Substitutions in an antibody Fv designed against ThiS

The target was the thiamine biosynthesis protein ThiS from Bacteroidales.

Target sequence: MKVKLNDKSYEIAEGITLGKFIGELGIQLQGVAVAMDYEVIPKSQWDATILKDGMELMMIHAVSGG

Starting Fv, with heavy (H:) and light (L:) chains each numbered sequentially: VH: QVQLQESGPGLVKPSETLSLTCTVSGGSISDDDNYLGWIRQPPGKGLEWIGSIFDLELTSYNPSLKSRVTISVDTSKNQFSLKMNSMTAADTAVYYCARRDPRDDDDEDVIVPGAFSYWGQGTLVTVSS VL: QSALTQPPSVSGAPGQRVAISCTGSSANIGGGLYVHWYQQLPRTAPKLLIYGNTSRPSGVPDRFSGSQSGTSASLVITGLQPEDEADYFCQSRDDSLSAMVFGTGTKVTVL

Computed backbone of the complex, before any changes:
Amino acid sequence: MKVKLNDKSYEIAEGITLGKFIGELGIQLQGVAVAMDYEVIPKSQWDATILKDGMELMMIHAVSGG
Amino acid sequence: QVQLQESGPGLVKPSETLSLTCTVSGGSISDDDNYLGWIRQPPGKGLEWIGSIFDLELTSYNPSLKSRVTISVDTSKNQFSLKMNSMTAADTAVYYCARRDPRDDDDEDVIVPGAFSYWGQGTLVTVSS
Amino acid sequence: QSALTQPPSVSGAPGQRVAISCTGSSANIGGGLYVHWYQQLPRTAPKLLIYGNTSRPSGVPDRFSGSQSGTSASLVITGLQPEDEADYFCQSRDDSLSAMVFGTGTKVTVL
């Protein structure tokens, strides 16, 4: 299935979680926020958030207090 | 055609720091969504992922090595580098740099996470006592 | 000790079919994570052979095919040729190790 992250298309396994997708990108999770439809998905929900074909995600370096 | 080449010393003394550089030609490392990595292979053995850098800033390291590994990028020279501290005889290996590139599918580039499309030729690093 | 286990060697005569297994766990292949395959000719760097479980890069012959089922993956070579004599490695992410992992490697010998 395909999802977008920051307007780039990724081919990923069906039913993969957000947490697994970010992990496969090789990204450290600290200081990273992910949003869908302009709403941040809390990191506590990443392992329970199942990605669907055509989802559009935004990743931001969220360094609060910086 | 994108090509990668490792450079650095072939011999390192125990406890010293390894420093390797990968020079990329035929393409820019500043392209979006670049995934640049280092992999090693001890003589006669399998491949071990050392670490990678996503989008020139987001690093990830093999947990067994992360305390002594740093990956960095110099976009002005189209290079990325590996620094590994506290070398031992167990670190003797061929060291490869590698790169993932976007792949065309249908109409647009589609990225497949985790695969390495381009590899350098490798450089043997021997840690001698 | 490896998270992805492959047979040490397989062999076949020219024109035959060989299969290479990559046995993983729920922490990697069984968790829905992609499997990639690399061919390593003697004294050369690995070359990407199969990506995303089943896809072939441009220039890889269609006699190479990949598949995934459960916690395992397989690379099949049909119509075996002398130039296929090489080492083959699978690769996936392992969530319990938080690392990309390569299989133990398989030497293919053409008789």
């Amino acid at each position: 299935m395909k999802v977008k992250l920051n307007d780039k298309s990724y081919e990923i396994a069906e039913g993969i979680t957000l947490g697994k997708f970010i992990g496969e990108l090789g990204i450290q999770l600290q200081g990273v926020a992910v949003a869908m439809d302009y709403e941040v998905i809390p990191k506590s929900q990443w392992d329970a958030t199942i990605l669907k074909d055509g989802m559009e995600l935004m990743m931001i370096h969220a360094v609060s207090g910086g | 055609q994108v090509q990668l080449q490792e450079s650095g010393p072939g011999l390192v003394k125990p406890s010293e720091t390894l420093s390797l550089t990968c020079t990329v030609s035929g393409g820019s490392i500043s392209d979006d969504d670049n995934y640049l990595g280092w992999i090693r292979q001890p003589p006669g053995k399998g491949l071990e992922w050392i670490g990678s850098i996503f989008d020139l800033e987001l690093t990830s390291y093999n947990p067994s090595l992360k305390s002594r590994v740093t990956i960095s990028v110099d976009t002005s020279k189209n290079q990325f580098s590996l620094k590994m501290n506290s070398m031992t005889a167990a670190d003797t290996a061929v060291y490869y740099c590698a790169r993932r590139d976007p792949r065309d599918d249908d109409d647009e580039d589609v990225i497949v996470p985790g695969a390495f499309s381009y590899w350098g030729q490798g450089t043997l690093v021997t840690v001698s006592s | 000790q490896s998270a992805l286990t492959q047979p040490p060697s397989v062999s076949g005569a020219p024109g035959q079919r060989v299969a290479i297994s990559c046995t993983g766990s729920s922490a990697n292949i069984g968790g829905g994570l992609y499997v990639h395959w690399y061919q390593q000719l003697p004294r050369t760097a690995p070359k990407l052979l199969i990506y995303g479980n089943t896809s072939r890069p441009s220039g890889v012959p269609d006699r190479f095919s990949g598949s995934q089922s459960g916690t395992s993956a397989s690379l099949v070579i049909t119509g075996l040729q002398p130039e296929d004599e090489a080492d083959y490695f699978c690769q996936s992410r392992d969530d319990s190790l938080s690392a990309m992992v390569f299989g133990t490697g398989t030497k293919v010998t053409v008789l």

All structures and binding outcomes here were computed, and none was measured in an experiment.

With H:p.Phe54Leu in place, predicted binding stayed level. In CDR-H2, H:Phe54 had rested against the target's Ile27 and Met59, while the smaller leucine reached only Ile27. Other contacts shifted too, including a new salt bridge from H:Asp55 to the target's Lys8, which may have offset the loss. The starting design remained the current lead.

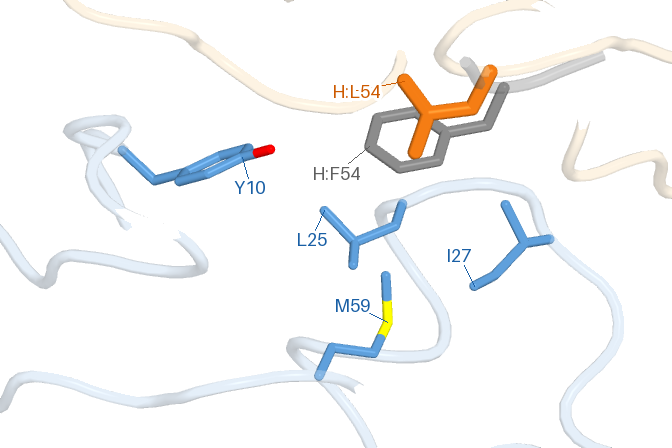
H:p.Phe54Leu beside the target's Tyr10, Leu25, Ile27 and Met59, with the old side chain gray, the new one orange and target residues blue. Throughout, dashed lines are the polar contacts of just the one model drawn; a bond that most other predictions lack is treated as absent in the text.

The next step, H:p.Asp105Thr, is worth a look because it didn't move predicted binding. This CDR-H3 aspartate had formed a salt bridge with the target's Lys2, whereas threonine made no lasting contact. The ion pair apparently contributed little, as is common near solvent. The aspartate stayed.

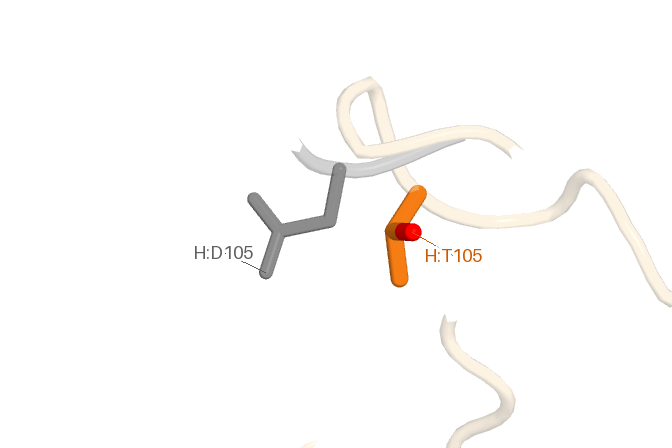
H:p.Asp105Thr, with the old binder laid onto the new pose and no target residue close enough to draw.

In terms of predicted binding, L:p.Leu33Lys made the binder inferior to the current lead. The CDR-L1 leucine had lain against Lys20 and Glu24 on a target helix. The variant could not be placed reliably, so any explanation is tentative, but a charged group may suit this spot less than a nonpolar one. Leucine was kept.

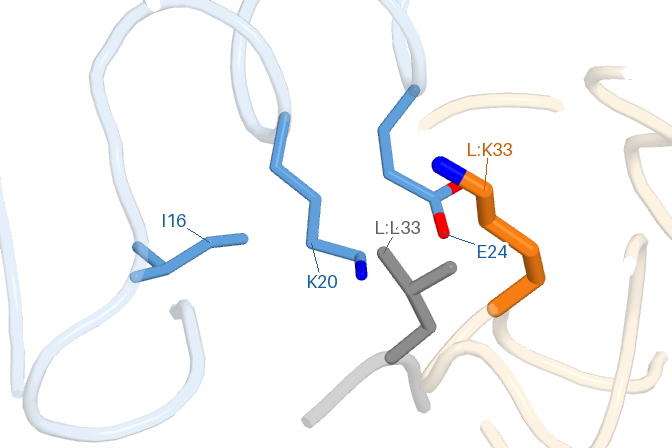
L:p.Leu33Lys with the target's Ile16, Lys20 and Glu24.

Modelling H:p.Glu57Ser suggested unchanged binding. In CDR-H2, the glutamate had both leaned on and hydrogen-bonded to the target's His61, which the short serine only grazed. That interaction seemed dispensable, and the current lead stood.

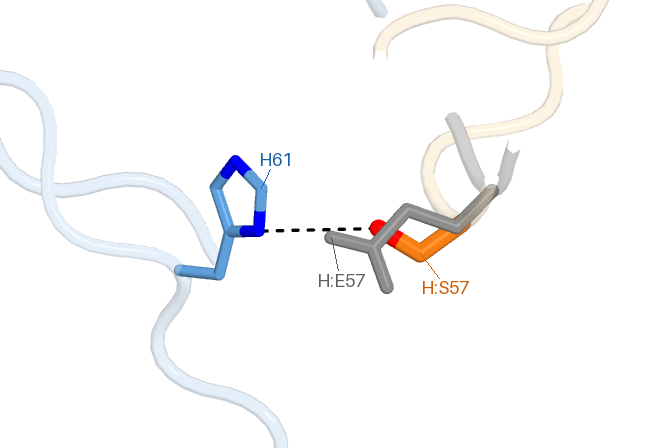
H:p.Glu57Ser with the target's His61.

With H:p.Phe54Ile, the binder appeared in the model to bind less tightly. No dependable pose emerged to compare with phenylalanine's packing on the target's Ile27 and Met59. Since leucine had been tolerated, shape may have been the problem, as isoleucine branches right beside the backbone. The substitution was dropped.

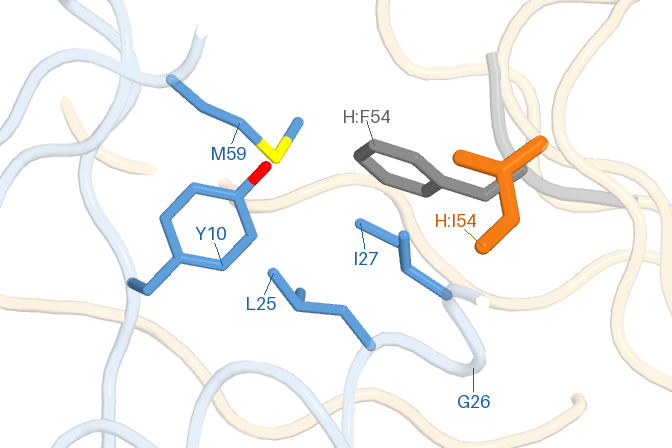
H:p.Phe54Ile laid onto the earlier design's pose, with the target's Tyr10, Leu25, Gly26, Ile27 and Met59.

After L:p.Gly32Leu, affinity was predicted to increase. The CDR-L1 glycine had only brushed the target's Ala13, but leucine settled against Gly15 in the same target loop. A nonpolar side chain probably covered surface that glycine had left open. Although H:Glu57 stopped packing against the target's His61, this variant became the current lead.

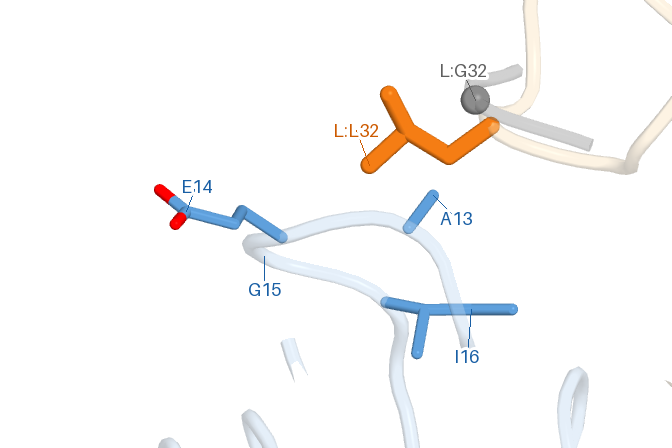
L:p.Gly32Leu with the target's Ala13, Glu14, Gly15 and Ile16.

With L:p.Asp95Glu in place, computed binding held steady. The CDR-L3 aspartate had made a salt bridge to the target's Lys20, and the longer glutamate lay against that lysine instead. The exact geometry of the pair seemed to matter little, and aspartate was retained.

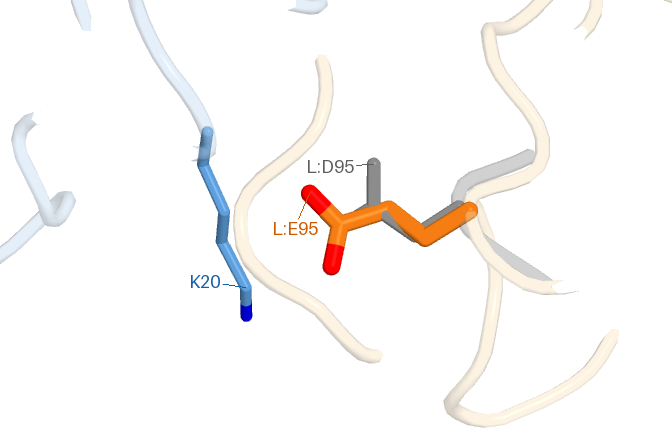
L:p.Asp95Glu with the target's Lys20.

L:p.Leu33Gln is worth a look because it impaired predicted binding. Glutamine packed against the target's Glu24 just as leucine had, and the heavy chain even gained contacts, so the contacts did not explain the decline. Together with the lysine result, it suggested a preference for a nonpolar side chain here. The current lead was unchanged.

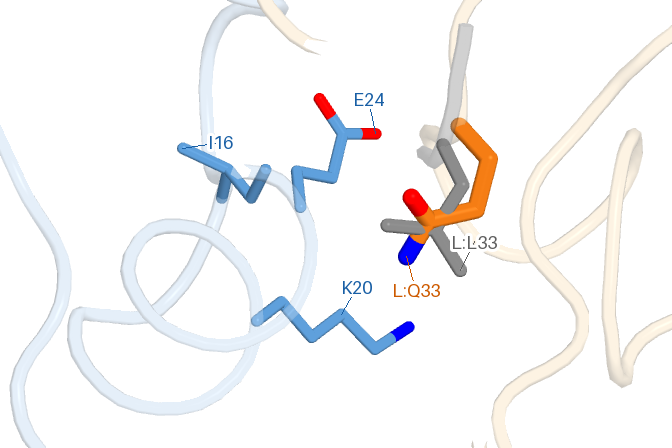
L:p.Leu33Gln with the target's Ile16, Lys20 and Glu24.

For predicted binding, H:p.Arg100Leu left the binder on par with the current lead. This CDR-H3 arginine had only skimmed the target's Tyr10 and Leu25, and leucine found no consistent partner. Neither seemed to do much at the interface, and arginine stayed.

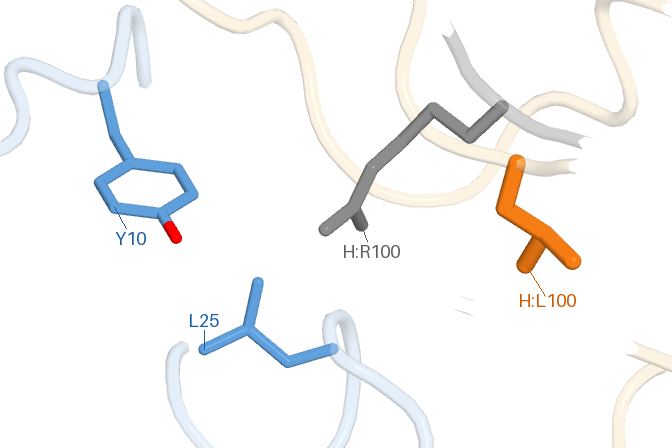
H:p.Arg100Leu with the target's Tyr10 and Leu25.

Modelling L:p.Tyr34Phe suggested better binding. The CDR-L1 tyrosine had lain across the target's Glu11, Ile12 and Ala13 and hydrogen-bonded to the backbone of Ile12 and Ala13. Phenylalanine gave up those bonds but kept the packing and its own backbone hydrogen bond to the target's Glu24. Perhaps the hydroxyl's bonds had not repaid the cost of taking it out of water. This became the current lead, carrying L:Leu32 with it.

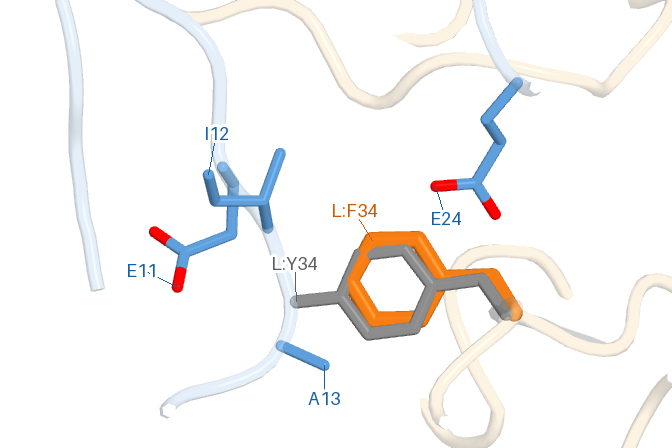
L:p.Tyr34Phe with the target's Glu11, Ile12, Ala13 and Glu24.

With H:p.Pro113Gln, the binder appeared in the model to bind far less tightly. The CDR-H3 proline had sat against the target's Glu24, and the variant had no trustworthy pose. Proline restricts the backbone, so it may have held the loop in shape for H:Val110 and H:Ile111 to meet the target's strand from Ser9 to Glu11. Proline was kept.

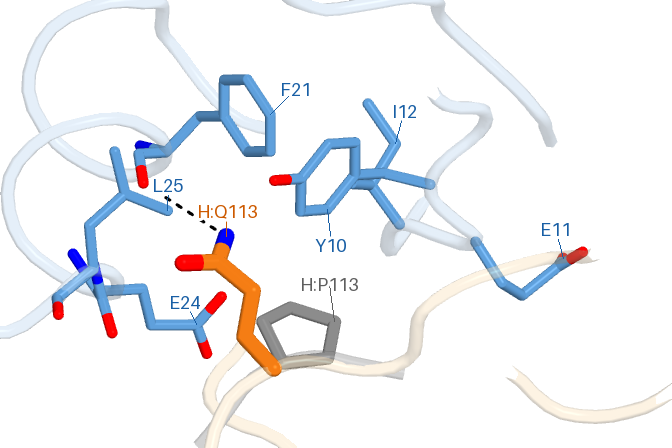
H:p.Pro113Gln with the target's Tyr10, Glu11, Ile12, Phe21, Glu24 and Leu25.

After L:p.Phe34Ile, affinity was predicted to decrease. Isoleucine kept the backbone hydrogen bond to the target's Glu24 and packed on that residue, but lost the ring's contact with Glu11, Ile12 and Ala13. It probably lacked the reach to cover that stretch, and it was not adopted.

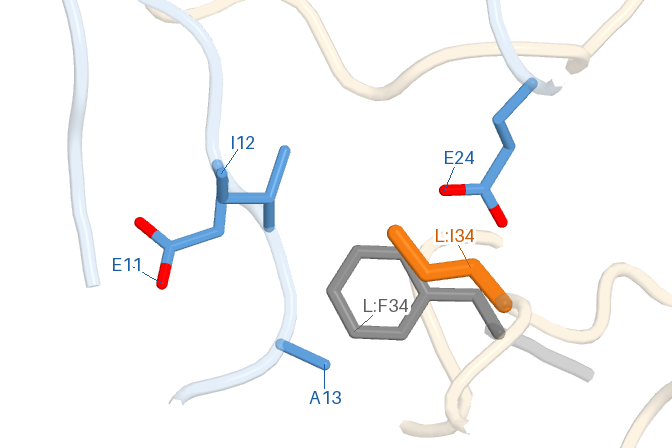
L:p.Phe34Ile with the target's Glu11, Ile12, Ala13 and Glu24.

With L:p.Phe34Leu in place, predicted binding fell. Leucine likewise held on to the target's Glu24 while letting go of Glu11 through Ala13. The similar result for both isomers pointed to a need for the broad, flat ring rather than hydrophobicity alone. Phenylalanine stayed.

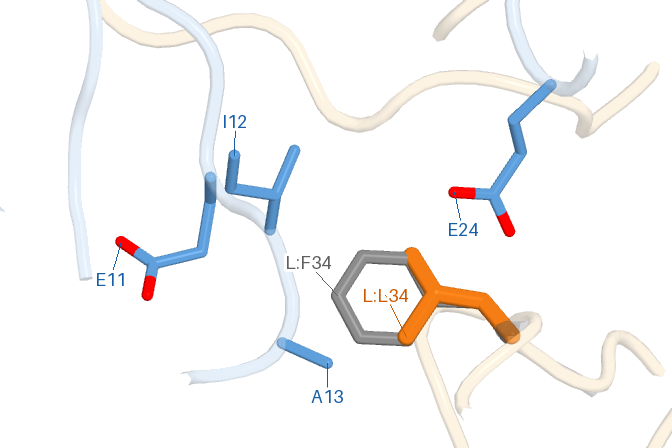
L:p.Phe34Leu with the target's Glu11, Ile12, Ala13 and Glu24.

L:p.Arg93Tyr is worth a look because it improved predicted binding. The CDR-L3 arginine had touched the target's Gly23 and hydrogen-bonded to its backbone. Tyrosine lost that bond but spread over both Gly23 and Glu24, and a glycine in a helix leaves a flat patch that plausibly suits a ring. Elsewhere, H:Ser60 and H:Tyr61 engaged the target's Gln28, while H:Leu58 left its Val32 and L:Gly31 lost a bond to its Lys20, so the gain may not have been purely local. This became the current lead.

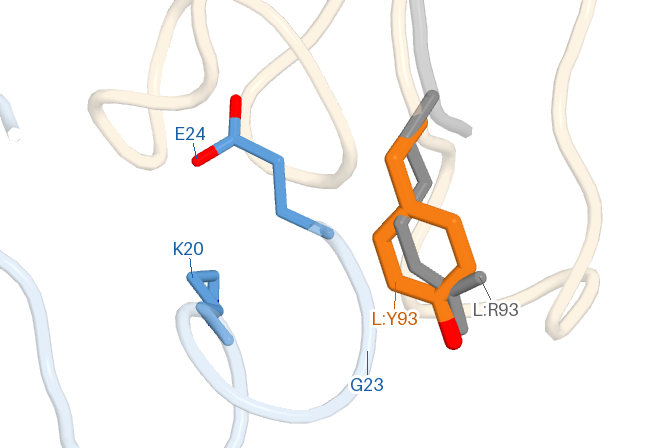
L:p.Arg93Tyr with the target's Lys20, Gly23 and Glu24.

In terms of predicted binding, H:p.Pro113Tyr made the binder far inferior to the current lead. Proline had touched the target's Ile12 and Glu24, and tyrosine added Tyr10, Phe21 and Leu25. However, H:Phe54 and H:Leu58 came off the target's Met59, and H:Tyr61 lost its bond to Gln28. The ring may have wedged the partners apart, though as with glutamine, losing proline's rigidity could also have been responsible. The substitution was discarded.

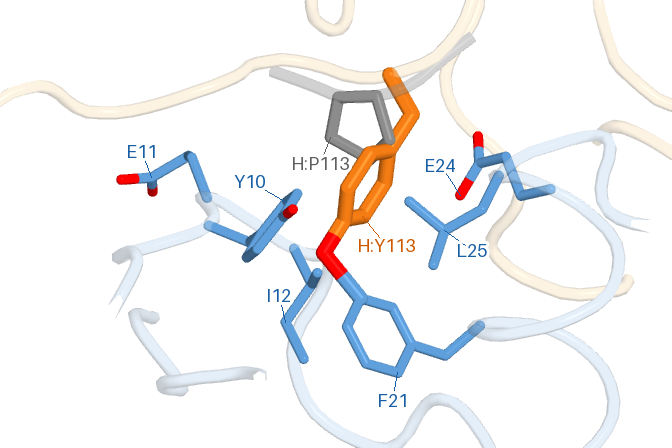
H:p.Pro113Tyr with the target's Tyr10, Glu11, Ile12, Phe21, Glu24 and Leu25.

Modelling L:p.Phe34Glu suggested much poorer binding. The backbone hydrogen bond to the target's Glu24 survived, but the packing across Glu11, Ile12, Ala13 and Glu24 shrank to Ile12 alone. The new carboxylate also sat close to Glu24, so repulsion likely compounded the loss of the ring. The current lead stood.

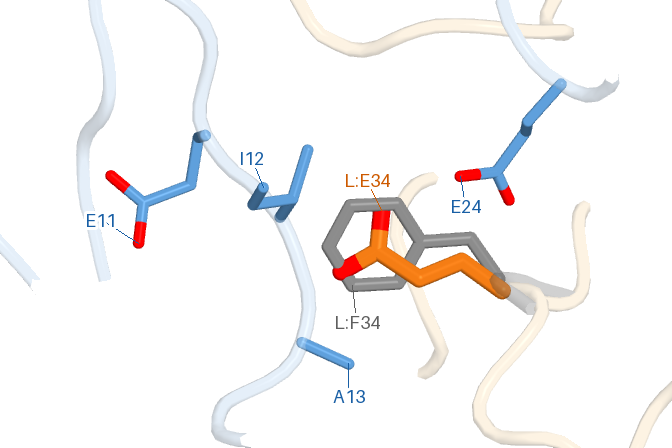
L:p.Phe34Glu with the target's Glu11, Ile12, Ala13 and Glu24.

With H:p.Phe54Leu, now tried on the current lead, the binder appeared in the model to bind just as tightly. Phenylalanine had covered the target's Leu25, Ile27 and Met59, and leucine again kept only Ile27. H:Asp33 gained a salt bridge to the target's Lys8 and L:Leu33 reached its Ile16, possibly compensating. Phenylalanine was retained.

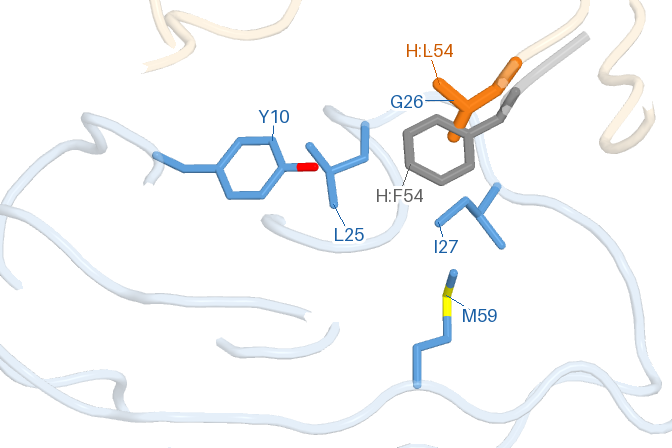
H:p.Phe54Leu with the target's Tyr10, Leu25, Gly26, Ile27 and Met59.

The best design overall combined L:p.Gly32Leu, L:p.Tyr34Phe and L:p.Arg93Tyr with an unchanged heavy chain. It was predicted to bind far better than the start, with a confidently modelled interface.

Final Fv: VH: QVQLQESGPGLVKPSETLSLTCTVSGGSISDDDNYLGWIRQPPGKGLEWIGSIFDLELTSYNPSLKSRVTISVDTSKNQFSLKMNSMTAADTAVYYCARRDPRDDDDEDVIVPGAFSYWGQGTLVTVSS VL: QSALTQPPSVSGAPGQRVAISCTGSSANIGGLLFVHWYQQLPRTAPKLLIYGNTSRPSGVPDRFSGSQSGTSASLVITGLQPEDEADYFCQSYDDSLSAMVFGTGTKVTVL

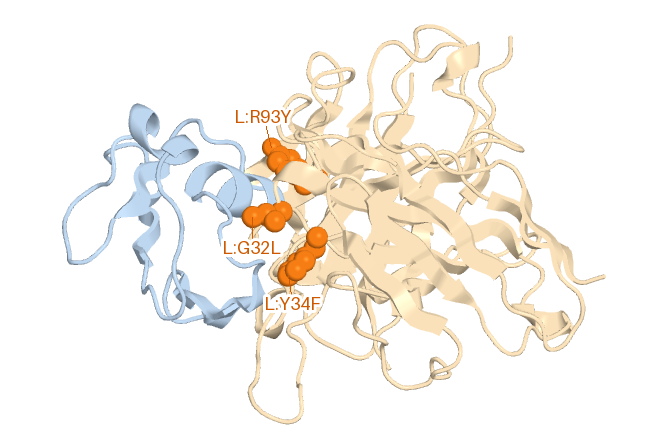
The whole final complex, with the target pale blue, the binder pale orange and the side chains that differ from the start as orange spheres.

For this target, the predictions favored nonpolar and aromatic light-chain side chains around the Lys20 to Glu24 helix and the neighboring stretch from Glu11 to Ile16. That meant L:Leu32 on the target's Gly15 and Ile16, L:Leu33 on Lys20 and Glu24, L:Phe34 across Glu11 to Ala13, and L:Tyr93 over Gly23 and Glu24. They disfavored lysine or glutamine at L:33, and isoleucine, leucine and especially glutamate at L:34.

On the heavy chain, the predictions strongly favored keeping H:Pro113 over glutamine or tyrosine. At H:54, facing the target's Ile27, they accepted phenylalanine or leucine but disfavored isoleucine. H:Val110 and H:Ile111 on the target's strand, and H:Leu58 on its Ile27, Met59 and His61, also carried the modelled interface but were never varied. The charged residues H:Glu57, H:Arg100, H:Asp105 and L:Asp95 each tolerated the replacement tried, so the predictions favored well-fitted packing over preserving every salt bridge or hydrogen bond.